An arginine on a loop of the target, monoamine oxidase, marks one edge of the site considered here, a patch of loops and strands facing a small three-helix binder.

Target sequence: MNTTGLYYEDVVLDEDRKSATRPVTPADIRAFCELTEDFHPLHTDAAYAQSRGFPGLIAHGLYGLALMEGLKTSLKLYENTSIASLGWDQVRFILPLLAGDVVHVVFRVTGKRLSSRAGRGVLTEDVRLVNQRGEIVIQAQHAALVLTRGPAGSD

Starting binder sequence: VSLEQREADQQELEKLNEAIRNAKTPGEKAAASKRFLAFAEEILKRAGMTDEEIKARVAYDAKLLAQ

Co-folded model of the target and the binder:
Amino acid sequence: MNTTGLYYEDVVLDEDRKSATRPVTPADIRAFCELTEDFHPLHTDAAYAQSRGFPGLIAHGLYGLALMEGLKTSLKLYENTSIASLGWDQVRFILPLLAGDVVHVVFRVTGKRLSSRAGRGVLTEDVRLVNQRGEIVIQAQHAALVLTRGPAGSD
Amino acid sequence: VSLEQREADQQELEKLNEAIRNAKTPGEKAAASKRFLAFAEEILKRAGMTDEEIKARVAYDAKLLAQ
Repeated sequence: MNTTGLYYEDVVLDEDRKSATRPVTPADIRAFCELTEDFHPLHTDAAYAQSRGFPGLIAHGLYGLALMEGLKTSLKLYENTSIASLGWDQVRFILPLLAGDVVHVVFRVTGKRLSSRAGRGVLTEDVRLVNQRGEIVIQAQHAALVLTRGPAGSD
Repeated sequence: VSLEQREADQQELEKLNEAIRNAKTPGEKAAASKRFLAFAEEILKRAGMTDEEIKARVAYDAKLLAQ
């Protein structure tokens, strides 16, 4: 029977993986305002954003970070083997995320180590949100806890 | 937007970016950039942006591509 997720032992280090692209729409930005109550005029008022040197509305940096998690999850690499996200570190907002951008995630596992608790290991990932011009918009590190496979023939 | 459309858009963007990178003359780069902007405009329309928003965004993108 096939499993739908990679175990700790299956993970190859330093191999880039990509998500599908996703557009960032004005409707998405508005929805994130409503969800988080962050109605800063950069996200709601195109004229205001233009007065600050942007071509129009910009998305929240945290919406971009949320997409980094969601687009990775959509690949289902660790479906049924993921235990928990342990956190995001060194989050850098490098370029503005603009209404109309088309983004995808590029990420790689840069390290793995067994947890002190049996049956689990920690993966460390470099994660980048990349726009339609191939520019890095956000860069971060992510740590995830995943199941180990066990001695042999684990399902 | 369907996963199939998102994958198709990704492939088209990769092709368009490659054409810009591989341009041998300023004229070729300008032509490749124009094709990129035309496709980007299609994406902006599908995103539900207004004509005014699209115009501003295309002008901004064109400036960046010229750098």

The structures and binding effects that follow are all computed, and none has been measured. Each round mutates the working design, the best binder so far, and is judged against it.

## Round 1: position 57

The first mutation puts lysine in place of Arg57, on the binder's third helix. The arginine packs against the target's Pro55 and Leu98, hydrogen-bonds to the Ala99 backbone and forms a salt bridge with Asp101, near the like-charged Arg133. The modelled interaction gets weaker, and no reliable pose emerges. Lysine keeps the charge but probably cannot reproduce arginine's broad array of hydrogen-bond donors.

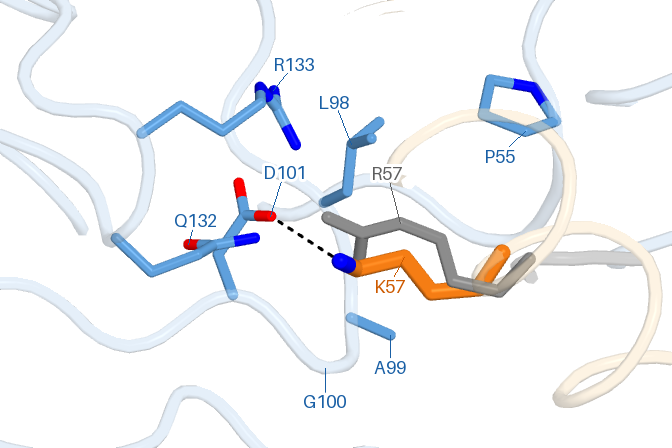
Lysine (orange) in place of Arg57 (gray), with target residues in blue, including Leu98, Ala99 and Asp101. Dashes in these pictures mark polar contacts in a single prediction; some don't hold up in repeat predictions, and the text doesn't count them.

## Round 2: positions 36 and 57

Alanine goes in place of Arg57, and valine in place of Phe36, a second-helix residue resting on the target's Gln132 and Arg133. The pair is predicted to impair binding, and the binder's placement becomes uncertain. Alanine cannot form the salt bridge, but this round cannot separate the mutations' effects.

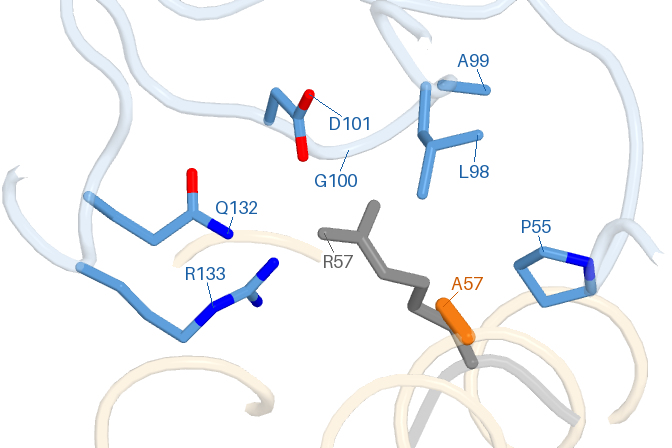
Alanine in place of Arg57, overlaid on the earlier pose near the target's Ala99 and Asp101.

## Round 3: position 13

Serine is tried in place of Leu13, which packs from the first helix against the target's Val102 and Gln132. The calculation disfavors it and finds no dependable pose. A small polar side chain probably leaves the valine's nonpolar surface poorly covered.

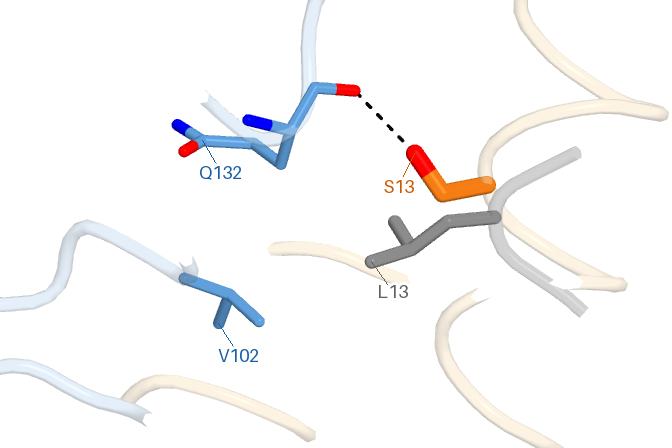
Serine in place of Leu13, beside the target's Val102 and Gln132.

## Round 4: position 53

The third helix receives glutamine in place of Glu53, which has no stable target contact. The modelled interaction gets much stronger, and this becomes the working design.

Gln53 packs against the target's Pro26. On the first helix, Arg6 gains a backbone-to-backbone hydrogen bond with the target's Thr21, Glu7 meets Ala20, and Gln10 hydrogen-bonds to His104. The binder's Ala47 and Met49 lose contact with Thr25 and Ala99, respectively. A neutral amide is plausibly easier to settle against proline than a carboxylate, which is costly to strip of water.

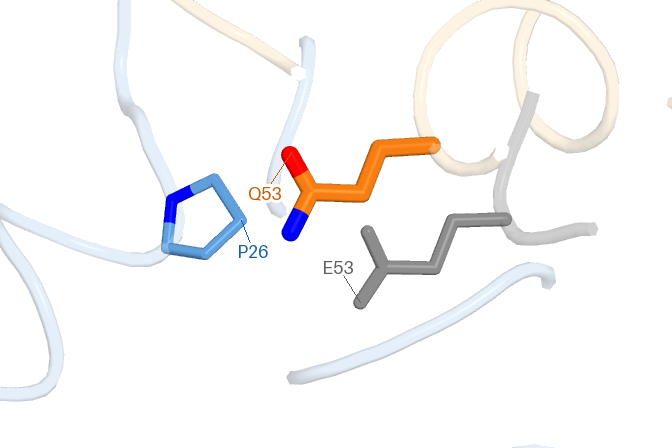
Glutamine in place of Glu53, beside the target's Pro26.

## Round 5: positions 15 and 21

The binder takes arginine in place of Lys15 and lysine in place of Arg21, neither of which steadily touches the target. Together they are predicted to be harmless but no help, and are left behind. The new side chains keep the charge and also stay clear of the interface.

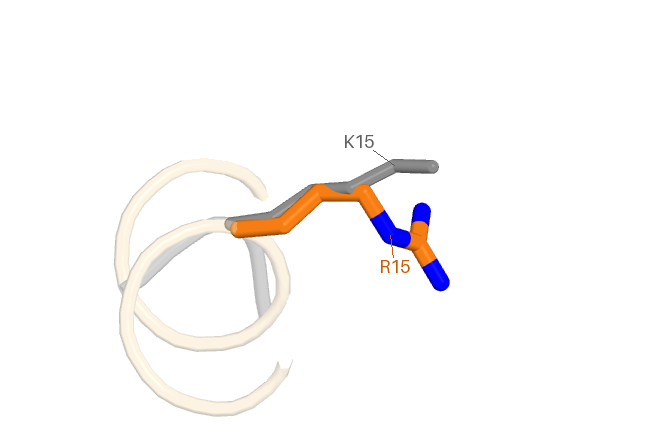
Arginine in place of Lys15, with no target residue close enough to draw.

## Round 6: position 49

Histidine goes in place of Met49, a binder loop residue lying against the target's Thr25, Pro26 and Gly100. This variant is predicted to bind far worse, with no trustworthy pose. A rigid polar ring may fit this surface less well than a flexible nonpolar chain.

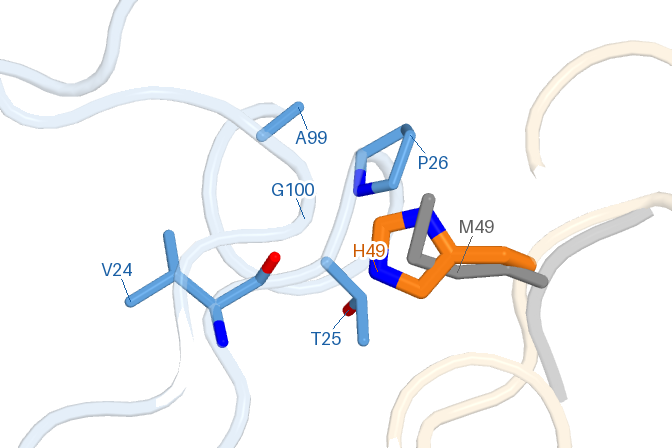
Histidine in place of Met49, overlaid on the earlier pose near the target's Thr25, Pro26 and Gly100.

## Round 7: position 57

Next comes threonine in place of Arg57, which retains its bonds to the target's Ala99 and Asp101 and now also packs on Gly100. The mutation is strongly disfavored by the calculation, and the binding geometry is unresolved. Short and uncharged, threonine presumably cannot reach the arginine's partners.

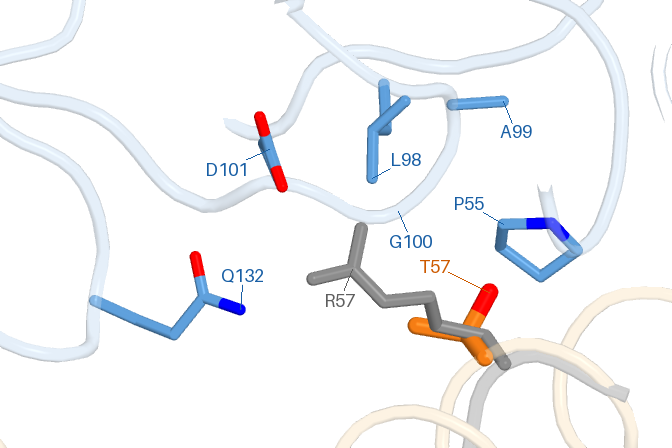
Threonine in place of Arg57, overlaid on the earlier pose near the target's Ala99, Gly100 and Asp101.

## Round 8: position 39

The second helix receives histidine in place of Phe39, which has no lasting target contact. The change is predicted to be harmful. Histidine makes no such contact either, so the interface offers no explanation, though the binder's own packing may suffer.

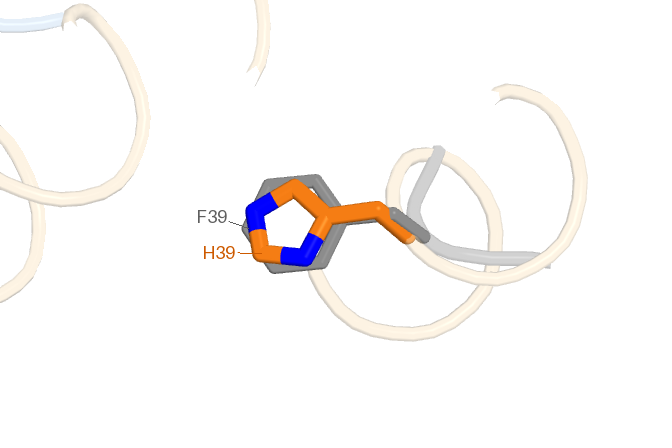
Histidine in place of Phe39, with no target residue within drawing range.

## Round 9: position 49

Phenylalanine is tried in place of Met49, over the target's Thr25, Pro26 and Gly100. The modelled interaction gets much weaker.

The ring keeps those contacts and adds Ala99. Elsewhere, the binder's Asp61 hydrogen-bonds to Gln132, while its Arg6 approaches the like-charged Arg22 of the target. Since histidine also fares badly, methionine's slender, flexible shape may matter more than hydrophobicity alone.

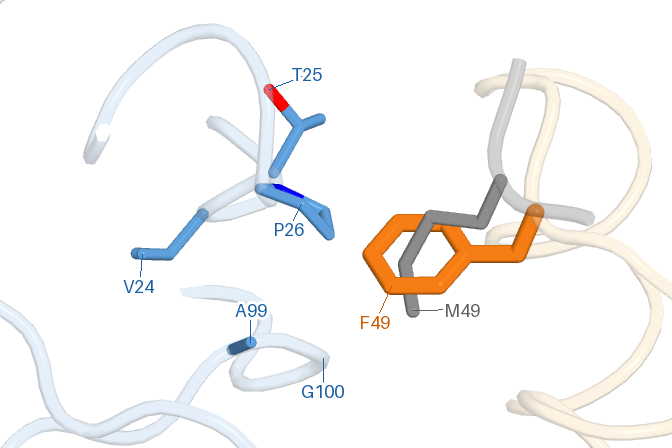
Phenylalanine in place of Met49, beside the target's Thr25, Pro26, Ala99 and Gly100.

## Round 10: positions 3 and 10

This round puts phenylalanine in place of Leu3, which grazes the target's Ala20 and Ser74, and methionine in place of Gln10, which packs on Thr21 and hydrogen-bonds to His104. Predicted binding hardly changes, so the working design stands.

Phe3 only brushes Ala20, and the binder's Glu7 loses its contact there. Met10 lies against the target's Lys18, Thr21 and His104, perhaps making up in packing for the lost hydrogen bond.

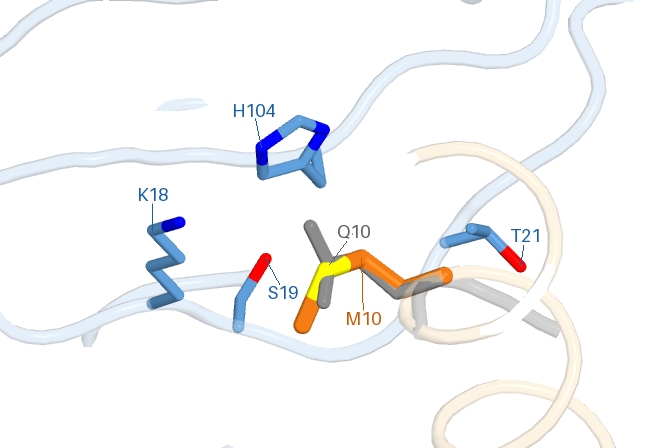
Methionine in place of Gln10, among the target's Lys18, Thr21 and His104.

## Round 11: positions 9 and 65

Serine goes in place of Asp9, which skims the target's Thr21, and tyrosine in place of Leu65, which skims Arg133. The combination is predicted to impair binding severely, leaving no reliable pose. Such light contacts do not explain the loss, and neither mutation can be singled out.

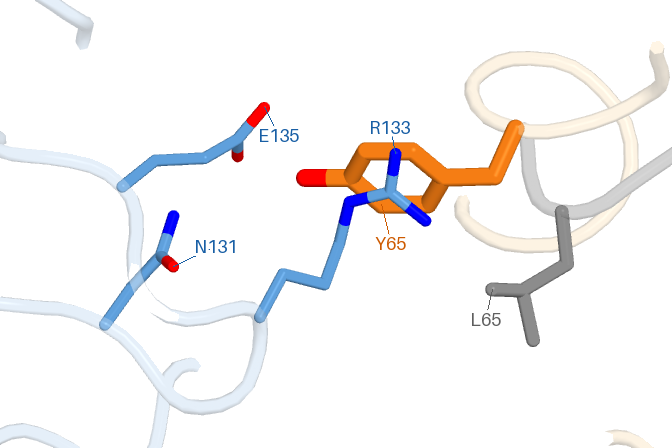
Tyrosine in place of Leu65, overlaid on the earlier pose near the target's Asn131, Arg133 and Glu135.

## Round 12: position 65

The binder takes glycine in place of Leu65, at the fringe of the target's Arg133. The calculation disfavors the change. Gly65 has no steady contact, and the binder's Arg57 gains a hydrogen bond to the Gly100 backbone but loses packing on Asp101. Its Arg6 also nears the target's Arg22. Glycine may loosen the end of the third helix.

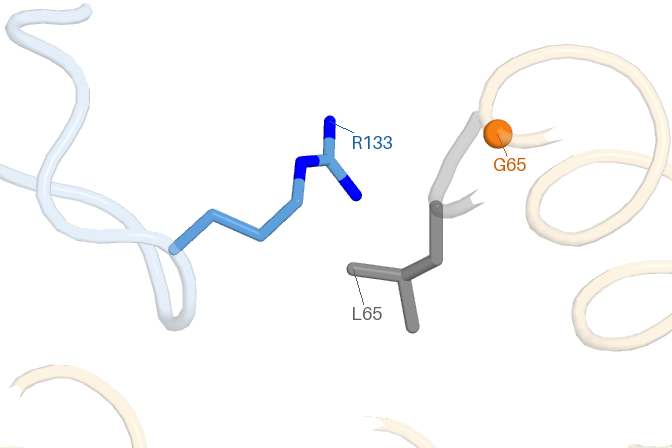
Glycine in place of Leu65, near the target's Arg133.

## Round 13: position 57

Glutamate is tried in place of Arg57, the salt-bridge partner of the target's Asp101. The variant is predicted to bind far worse and cannot be placed with confidence. Repulsion from Asp101 is likely, although the lysine result suggests that this position needs arginine's shape as well as its charge.

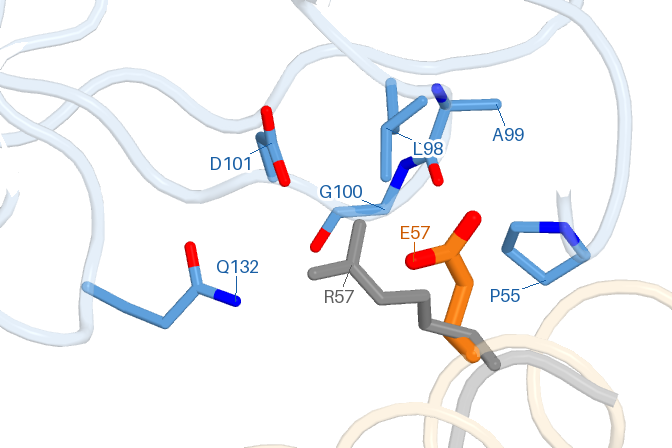
Glutamate in place of Arg57, overlaid on the earlier pose near the target's Ala99 and Asp101.

## Round 14: position 64

Alanine goes in place of Leu64, which lightly touches the target's Arg133. The modelled interaction is essentially unchanged, and the mutation is not kept. Ala64 has no steady contact, suggesting that the leucine's touch contributes little.

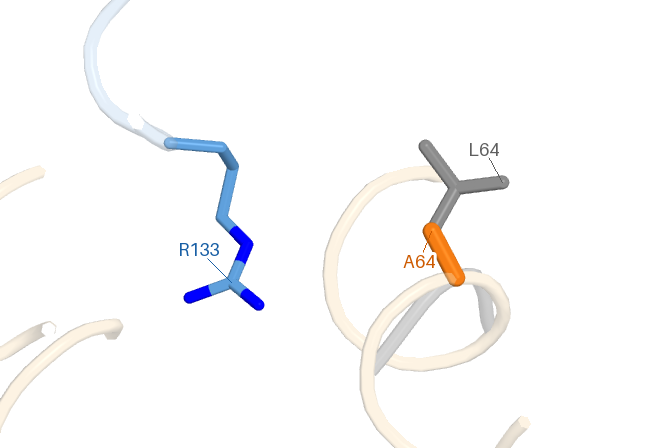
Alanine in place of Leu64, near the target's Arg133.

## Round 15: position 36

Valine in place of Phe36 now appears alone, removing the ring that rests on the target's Gln132 and Arg133. It is predicted to be harmless, with no gain to carry forward.

Val36 merely grazes Gln132, but the binder's Leu37 and Ala40 now pack on Arg133 and Gln132, perhaps compensating. Its Gln10 gains contact with Ala20 and loses the His104 hydrogen bond, while Leu13 and Arg57 lose packing on Val102 and Asp101. This tolerance points to the loss of Arg57 as the likelier problem in round 2.

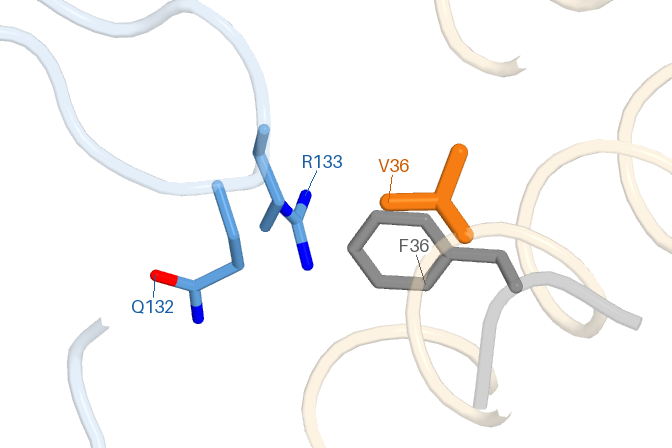
Valine in place of Phe36, beside the target's Gln132 and Arg133.

## Round 16: position 65

The third helix receives glutamine in place of Leu65, which brushes the target's Arg133. Binding is predicted to be much worse. Gln65 brushes the same residue, so the contacts give no reason. With glycine also disfavored, leucine may be supporting the binder's own fold.

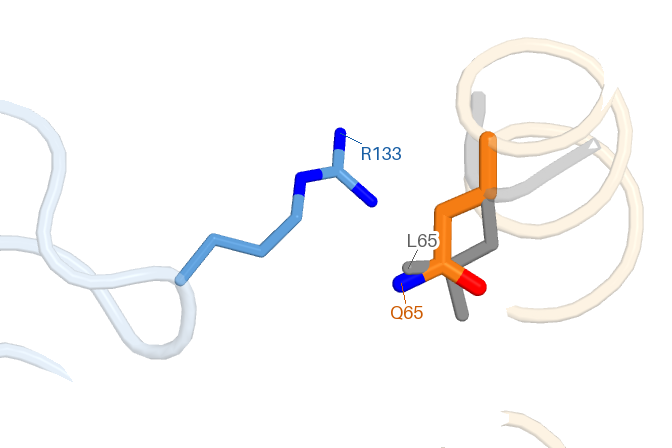
Glutamine in place of Leu65, near the target's Arg133.

## Round 17: positions 21 and 58

The binder takes lysine in place of Arg21 and leucine in place of Val58, both without steady target contacts. The pair is favored by the calculation and joins the working design.

Neither new residue engages the target, so the contacts leave the gain unexplained. Lys21 was part of a neutral pair in round 5, which hints at Leu58, but neither is tested alone.

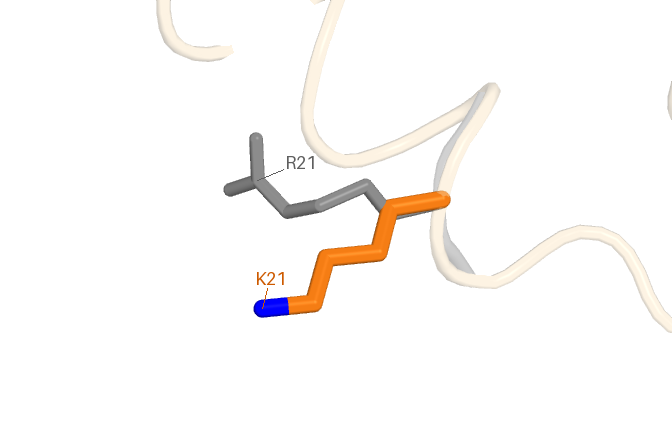
Lysine in place of the binder's Arg21, with no target residue near enough to show.

## Round 18: position 40

Tyrosine goes in place of Ala40, a second-helix residue with no stable target contact. The mutation is predicted to improve binding and is kept.

Tyr40 packs on the target's Val102 and Gln132 and hydrogen-bonds to Gln132 and the Gly100 backbone. The binder's Asp61 also bonds to Gln132, and its Gln10 reaches Lys18, although Met49 leaves Thr25 and Arg57 nears the like-charged Arg133. Tyrosine probably fills unused space, its ring covering nonpolar surface while its hydroxyl finds polar partners.

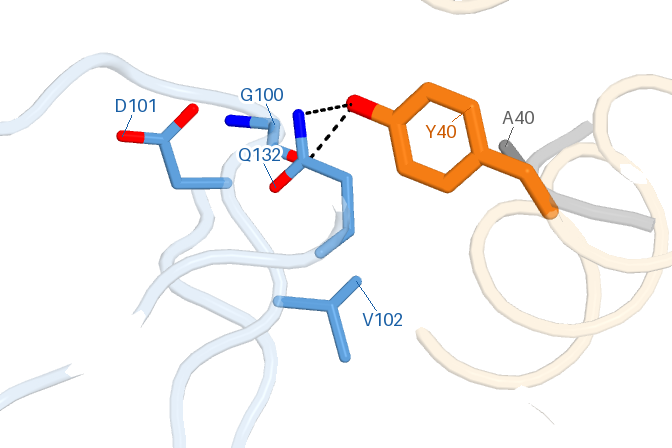
Tyrosine in place of Ala40, among the target's Gly100, Asp101, Val102 and Gln132.

## The resulting design

The best design overall carries Lys21, Tyr40, Gln53 and Leu58. It has a confidently modelled interface and is predicted to bind far better than the starting binder.

Final binder sequence: VSLEQREADQQELEKLNEAIKNAKTPGEKAAASKRFLAFYEEILKRAGMTDEQIKARLAYDAKLLAQ

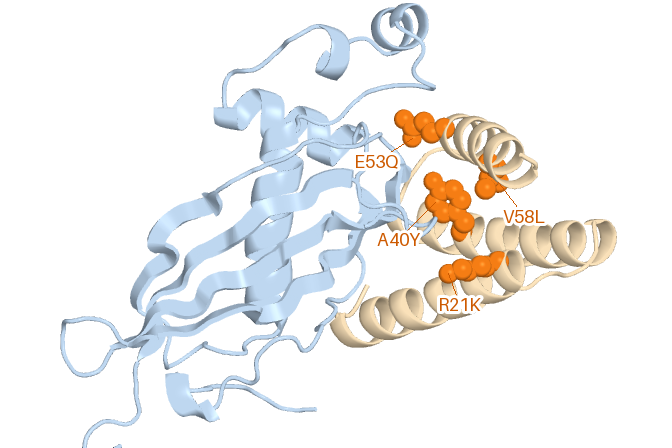
The whole final complex, with the target pale blue, the binder pale orange and side chains that differ from the start as orange spheres.

The predictions favor a binder built around the target's stretch from Leu98 to Val102 and the loop bearing Gln132 and Arg133. Binder position 57 calls for arginine, which engages both Asp101 and the Ala99 backbone. Position 40 favors tyrosine between Gly100 and Gln132, position 13 favors leucine near Gln132, and position 49 favors flexible methionine against Pro26. Neutral glutamine is preferred to glutamate at 53, although its Pro26 contact does not persist in the final model. The binder's Arg6, Glu14, Tyr60 and Asp61 add contacts with the target's Thr21, Lys18, Leu98 and Arg133, respectively, but their importance is untested.

Positions 3, 10, 36 and 64 appear more forgiving. The calculations argue against replacing Arg57, even with lysine, putting a ring at 49 or shrinking Leu13 to serine. They also favor keeping Phe39 and Leu65, despite how little either touches the target.